Interviewer: The target is a DUF559 domain-containing protein from unclassified Bacteroidota, possibly just one domain of it.

Its sequence: MNNKSDMFYGASPEIFARAKNLRKRVTDAEKNLWNYLKDGSFNGYKFRRQHPIGMFIADFYAHKLKLVIELDGNHHTDNLDVKRYDKERETLMKEWGIQTIRYPNEIALYSPIEIVKDIRKHIQTFEHNLQQSPLTKT

The starting minibinder, 69 residues long: QMSLDDFIQLLYDVYDAVFPDKPEDAVEEAVVNAGSSLKDLEEAFLKAVKEEHGEKGYKKAKKALEAAQ

Structure prediction before any mutation:
């Protein structure tokens, strides 16, 4: 039984089906950012889109970095329950060792290079920490 | 021997190389449907590719996967 891999954190078949549906209806912001992320110009760290993680689906996820990039709609979302859900999601992913960085859709549309720069900074810190922690090799 | 997560990452890389800009649904279908071995995962992946992209897609993906291993 393969559905317990670390990459998906126990996601059920229902979550995989939801992720498949989300890939059929990507927003312009998601599509634009994906064009920058899919190239793999991140020292071999690869992003996936609409990636199942437990009961959640990440907009973009790089497993070897344990890094989620989320594109939020307007910060003036109409629903406080949405904001609480996002905070609980971020908290749970952090317990799994997954860092989440969130951006407004406008950044993905008009300044995607800023997201790329942040990812490269994250990689630099991540690789520095691996050099400081020799027990991380398996 | 390659870990399960490393092999799944390889399947993503192979799929992306053969079918650029297509959703990687076949990789995830393989994860949902496969048994516990890397061999079972590979077979499930190639079966899912064949169902999605036909015999031509299957042959391309199989060749690329063999070259990547």
């Amino acid at each position: 039984m393969n559905n317990k891999s670390d990459m998906f954190y126990g996601a059920s078949p229902e979550i995989f089906a939801r992720a498949k549906n989300l890939r059929k209806r990507v927003t312009d912001a998601e599509k634009n950012l994906w064009n920058y992320l899919k190239d793999g110009s991140f020292n071999g760290y690869k992003f996936r889109r609409q990636h199942p993680i437990g009961m959640f689906i990440a907009d973009f996820y790089a497993h070897k970095l344990k890094l989620v990039i989320e594109l939020d709609g307007n910060h003036h979302t109409d629903n406080l329950d949405v904001k609480r859900y996002d905070k609980e999601r971020e908290t749970l992913m952090k317990e799994w060792g997954i860092q989440t960085i969130r951006y407004p859709n406008e950044i993905a549309l008009y300044s995607p290079i800023e997201i790329v720069k942040d990812i490269r900074k994250h990689i630099q810190t991540f690789e520095h920490n691996l050099q400081q922690s020799p027990l991380t090799k398996t | 021997q390659m870990s399960l997560d490393d092999f799944i990452q390889l399947l993503y890389d192979v799929y992306d190389a053969v079918f650029p800009d297509k959703p990687e649904d076949a990789v995830e279908e393989a994860v949902v449907n496969a048994g516990s071995s890397l061999k079972d995962l590979e077979e499930a992946f190639l079966k899912a590719v064949k169902e999605e992209h036909g015999e031509k897609g299957y042959k391309k993906a199989k060749k690329a996967l063999e070259a990547a291993q």

Where do they meet?

Designer: At a hydrophobic patch around target Met7, Phe8 and Phe16, and at positively charged residues including Lys20, Arg23, Lys46 and Arg48. All structures and binding effects here are computed, so experiments might show something different. Each variant is compared with the parent, the best design so far.

Interviewer: What does Gln9→Glu do in the binder's first helix?

Designer: Gln9 only grazes target Met7, Lys46 and Arg48. The modelled interface improves, making this the parent. Glu9 rests against Met7, and its charge probably suits the basic neighbourhood.

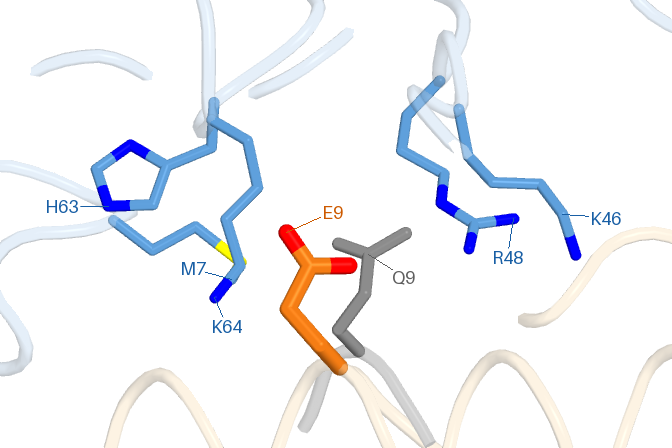
Gln9→Glu near target Met7, Lys46 and Arg48, with the old side chain gray, the new orange and target residues blue. Here and below, any dashes link polar atoms that lie close in one sampled model; the description keeps to bonds found in a majority of the models.

Interviewer: And Asp5→Leu with Lys22→Glu?

Designer: Asp5, in helix one, hydrogen-bonds to target Ser5, His63 and the backbone of Asp6 and Met7; loop residue Lys22 has no lasting partner. The modelled interface deteriorates sharply. Leu5 still touches the target but cannot form those bonds, the likely cost.

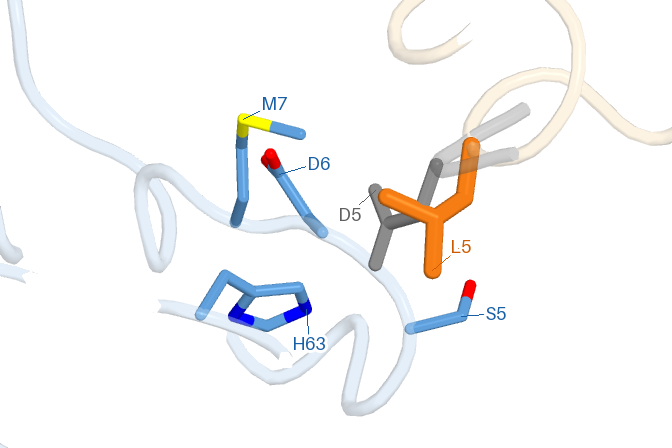
Asp5→Leu beside target Ser5, Asp6, Met7 and His63.

Interviewer: Suppose Lys22→Glu comes with Leu4→Arg?

Designer: Leu4, in helix one, lies against target Ser5. The modelled interface improves, and both substitutions are kept. Arg4 forms a salt bridge with target Asp6, a plausible benefit, while Glu22 stays unengaged, though neither effect is isolated.

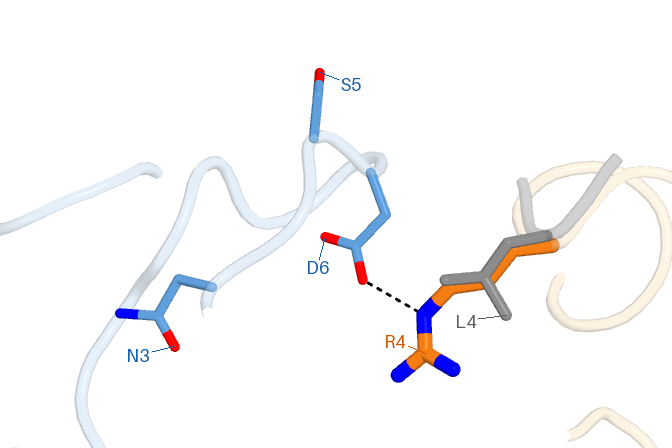
Leu4→Arg beside target Asn3, Ser5 and Asp6.

Interviewer: What about Asp5→Glu and Glu28→Met?

Designer: Asp5 bonds to target Met7 and His63. Glu28, in helix two, touches target Phe8, Phe16 and Pro52 and pairs with Arg23. Here the modelled interface deteriorates greatly. No reliable placement emerges, so contacts cannot explain why.

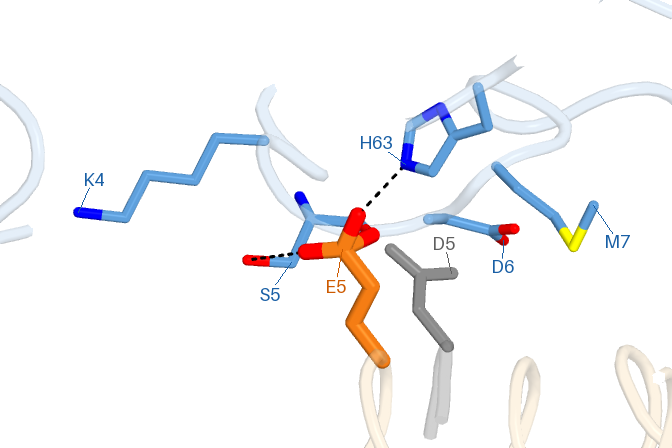
Asp5→Glu beside target Asp6, Met7 and His63.

Interviewer: Ile8→Phe with Glu28→Trp?

Designer: Ile8, in helix one, sits against target Met7 and Phe8, while Glu28 pairs with target Arg23. The modelled interface deteriorates severely. Both new rings reach target Phe8, but the Arg23 pairing goes and binder Asp5 loses its bond to Met7, perhaps through crowding.

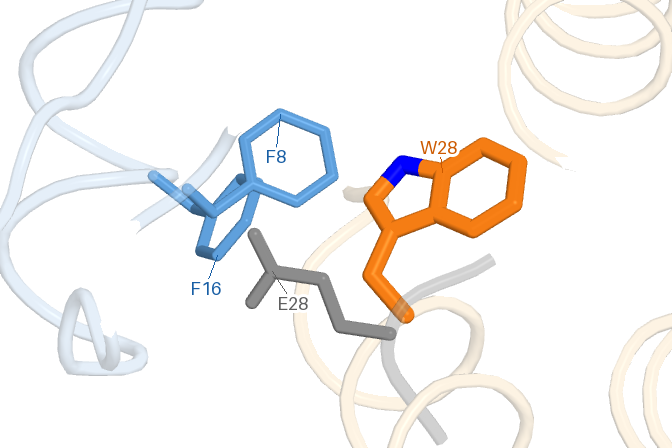
Glu28→Trp near target Phe8 and Phe16, with the old binder overlaid on the new pose.

Interviewer: How does Asp5→Leu fare with Glu28→Ser?

Designer: These replace the hydrogen-bond partner of target Met7 and His63 and a charged partner of Arg23. The modelled interface deteriorates markedly. Ser28 touches only target Phe16, and binder Arg4 loses its salt bridge. The combined polar losses probably matter.

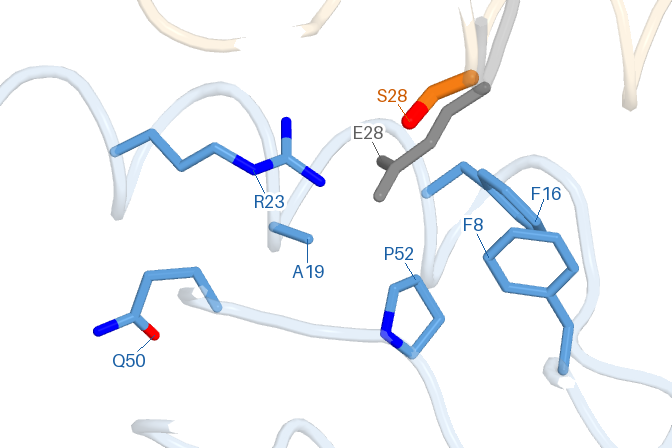
Glu28→Ser near target Phe8, Phe16 and Arg23.

Interviewer: And Ile8→Thr with Asp21→Gly?

Designer: Ile8 contacts target Met7 and Phe8; loop residue Asp21 pairs with target Lys38. The modelled interface deteriorates. Thr8 keeps both neighbours but is less hydrophobic, and glycine gives up the salt bridge. Either could contribute.

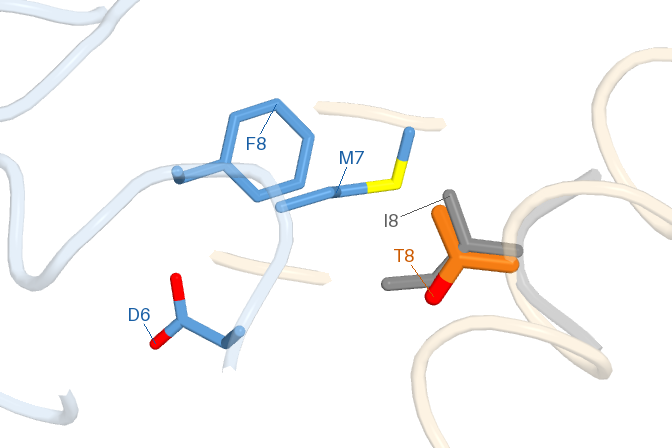
Ile8→Thr beside target Asp6, Met7 and Phe8.

Interviewer: What happens with Glu28→Lys and Val31→Glu?

Designer: Both original residues, in helix two, touch target Phe8 and Phe16. The modelled interface deteriorates steeply. Although Glu31 gains hydrogen bonds to target Lys4 and Ser5, it puts charge against those rings, and Lys28 probably repels target Arg23.

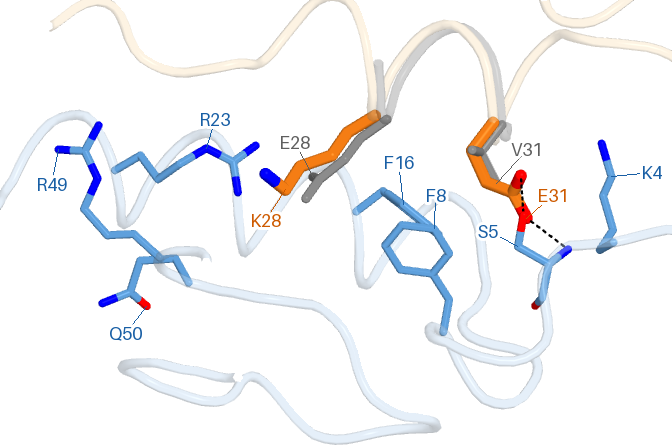
Glu28→Lys and Val31→Glu near target Ser5, Phe8, Phe16 and Arg23.

Interviewer: Glu9→Tyr together with Asp21→Gln?

Designer: In this parent, the two acids pair with target Arg48 and Lys38 respectively. The modelled interface deteriorates. Tyr9 bonds to the target backbone at Lys46 and His63, apparently too little to replace both salt bridges and another lost between binder Asp13 and Arg48.

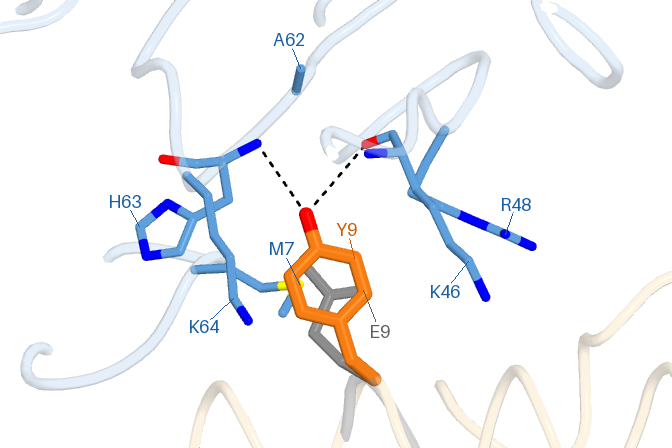
Glu9→Tyr near target Met7, Lys46, Arg48 and His63.

Interviewer: What of Asp13→Glu and Val31→Arg?

Designer: Asp13, in helix one, pairs with target Lys46 and Arg48; Val31 covers target Phe8 and Phe16. The modelled interface deteriorates heavily. The binder shifts, Glu13 meets target Lys4, and Arg31 finds no stable partner. Arginine may be a poor match for the aromatic patch.

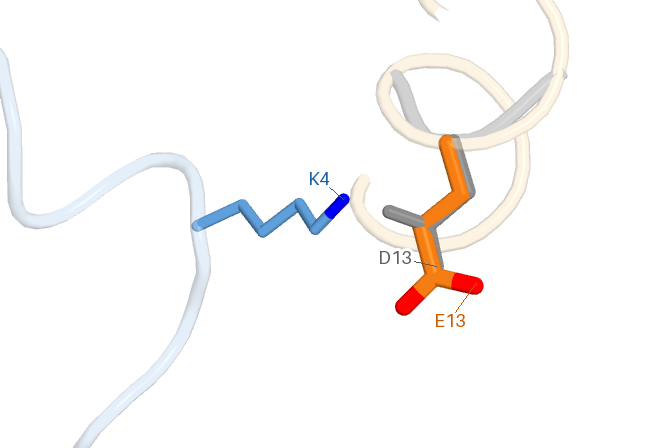
Asp13→Glu near target Lys4, with the old binder overlaid on the new pose.

Interviewer: And Pro23→Phe with Asp25→Leu?

Designer: Loop residue Pro23 just brushes target Arg23 and Arg49. Asp25, in helix two, touches target Lys20 and pairs with Arg23. The modelled interface improves, giving a new parent. Phe23 lies against target Arg23, Val26 and Arg49, while Leu25 retains only Lys20. The ring's broader contact may outweigh the lost salt bridge.

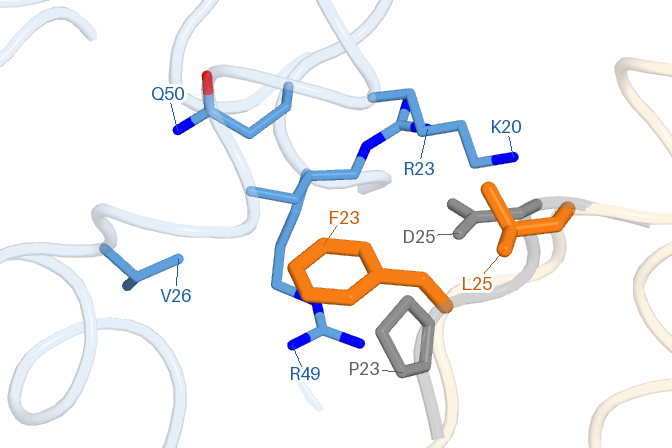
Pro23→Phe and Asp25→Leu near target Lys20, Arg23, Val26 and Arg49.

Interviewer: What does Glu28→Phe do alone?

Designer: Glu28 now touches target Phe16 and pairs with Arg23. With this substitution the modelled interface deteriorates. Phe28 reaches only target Phe8, seemingly a poor exchange in this parent.

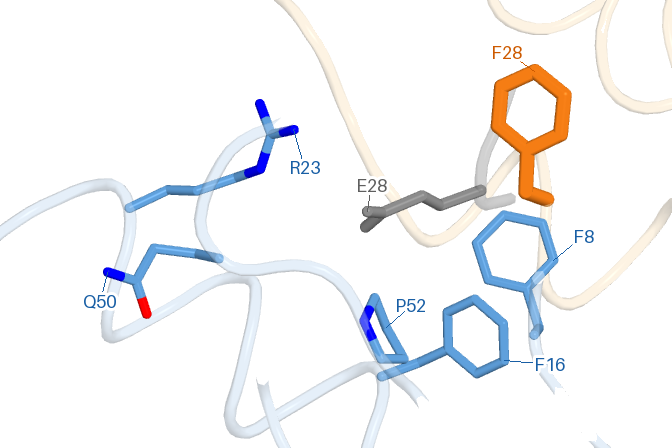
Glu28→Phe near target Phe8, Phe16 and Arg23.

Interviewer: Tyr15→Leu with Leu25→Asp?

Designer: Tyr15, in helix one, has no consistent target contact, and Leu25 touches target Lys20. The modelled interface deteriorates. Asp25 regains target Arg23, but binder Glu9 loses target Arg48. The contacts leave the cause unclear; Tyr15 might support the binder's fold.

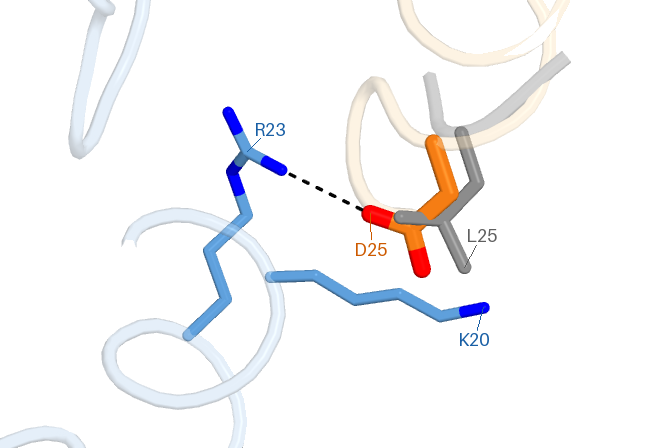
Leu25→Asp beside target Lys20 and Arg23.

Interviewer: How about Arg4→Asn and Asp13→Asn?

Designer: Arg4 pairs with target Asp6, and Asp13 with target Lys46 and Arg48. Without these charges, the modelled interface deteriorates. Asn4 touches target Lys4 and Asn13 hardly reaches its former partners, suggesting the salt bridges help.

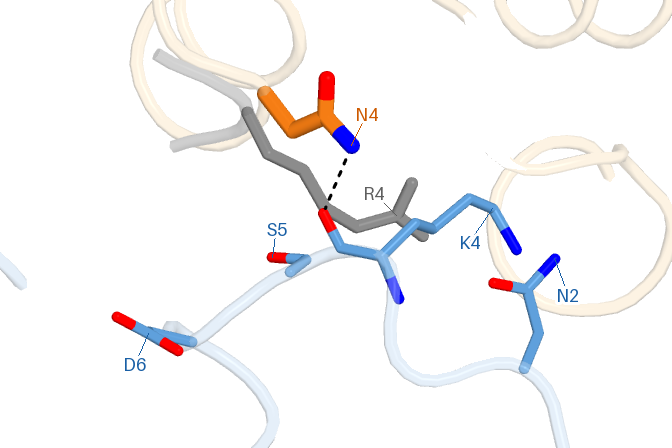
Arg4→Asn near target Lys4, Ser5 and Asp6.

Interviewer: And Asp5→Glu with Phe23→Ala?

Designer: Asp5 bonds to target Met7 and His63, while Phe23 covers target Arg23, Val26 and Arg49. The modelled interface deteriorates. Glu5 keeps the His63 bond but loses Met7, and Ala23 disengages. One is probably too long, the other too short.

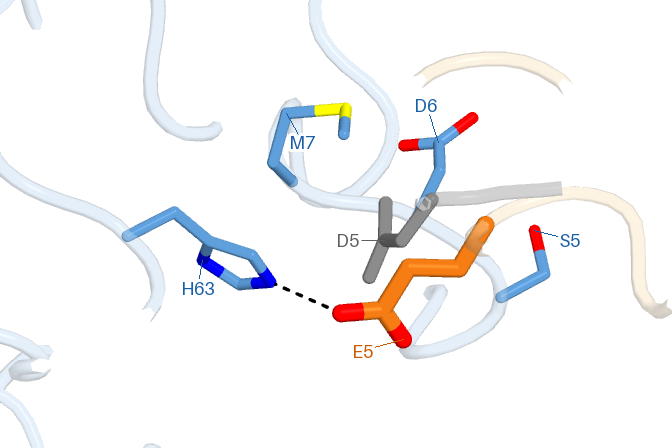
Asp5→Glu near target Asp6, Met7 and His63.

Interviewer: What about Leu25→Asp with Glu28→Phe?

Designer: Leu25 touches target Lys20, and Glu28 contacts target Phe16 and Arg23. The modelled interface improves, and both carry forward. Asp25 pairs with Arg23, while Phe28 nestles among target Phe8, Phe16, Ala19, Lys20, Arg23 and Pro52. Since Phe28 fares worse alongside Leu25, Asp25 probably takes over the charge pairing, freeing position 28 for a ring.

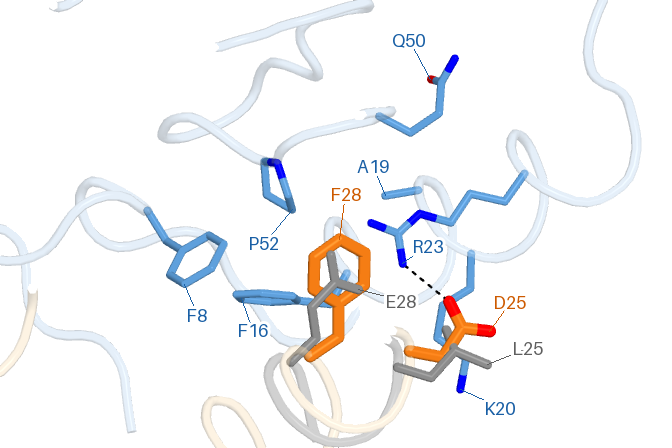
Glu28→Phe and Leu25→Asp near target Phe8, Phe16, Lys20 and Arg23.

Interviewer: Arg4→His with Glu24→Trp?

Designer: Arg4 pairs with target Asp6; loop residue Glu24 only skims target Arg23 and Arg48. The modelled interface deteriorates sharply. His4 loses the pairing, and the binder shifts, with Trp24 on target Phe8 and Phe16. Tryptophan may compete for the patch that helix two occupies.

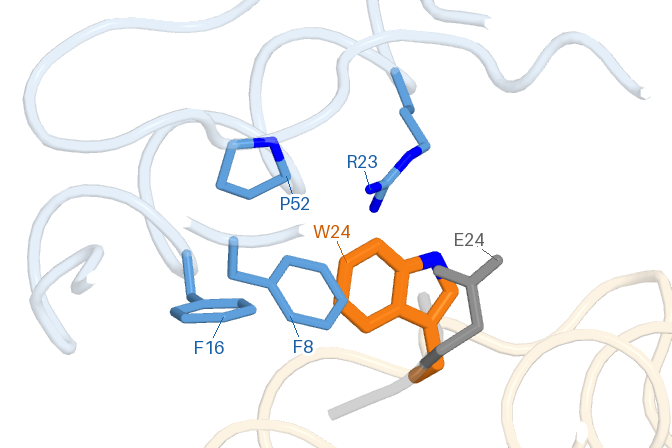
Glu24→Trp near target Phe8 and Phe16, with the old binder overlaid on the new pose.

Interviewer: Which design comes out best?

Designer: The one carrying Leu4→Arg, Gln9→Glu, Lys22→Glu, Pro23→Phe and Glu28→Phe, with Asp25 restored. Its interface is confidently modelled and predicted to be far better than the starting one.

Its sequence: QMSRDDFIELLYDVYDAVFPDEFEDAVFEAVVNAGSSLKDLEEAFLKAVKEEHGEKGYKKAKKALEAAQ

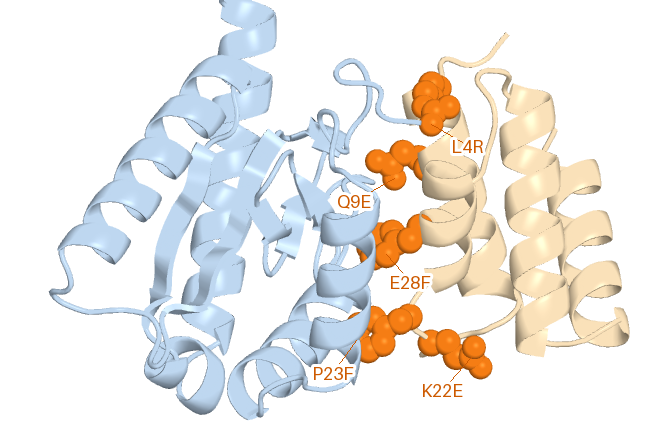
The final complex, with the target pale blue, the binder pale orange and side chains differing from the start as orange spheres.

Interviewer: What does this target want from a binder?

Designer: The predictions favor hydrophobic contact bordered by matched charges. Binder Ile8, Phe28, Val31 and Val32 cover the patch around target Met7, Phe8 and Phe16, and binder Phe23 adds a ring against target Arg23, Val26 and Arg49.

They also favor a short aspartate at binder position 5, bonding to target Met7 and His63, and arginine at 4, facing target Asp6. Acids at binder positions 9, 13 and 16 meet target Arg48, while those at 21, 25 and 29 meet target Lys38, Arg23 and Lys20 respectively.

They discourage charge at binder position 31, lysine at 28, tryptophan at 24 or 28, and leaving target Arg23 without an acidic partner. Most substitutions come in pairs, so these individual preferences remain inferences.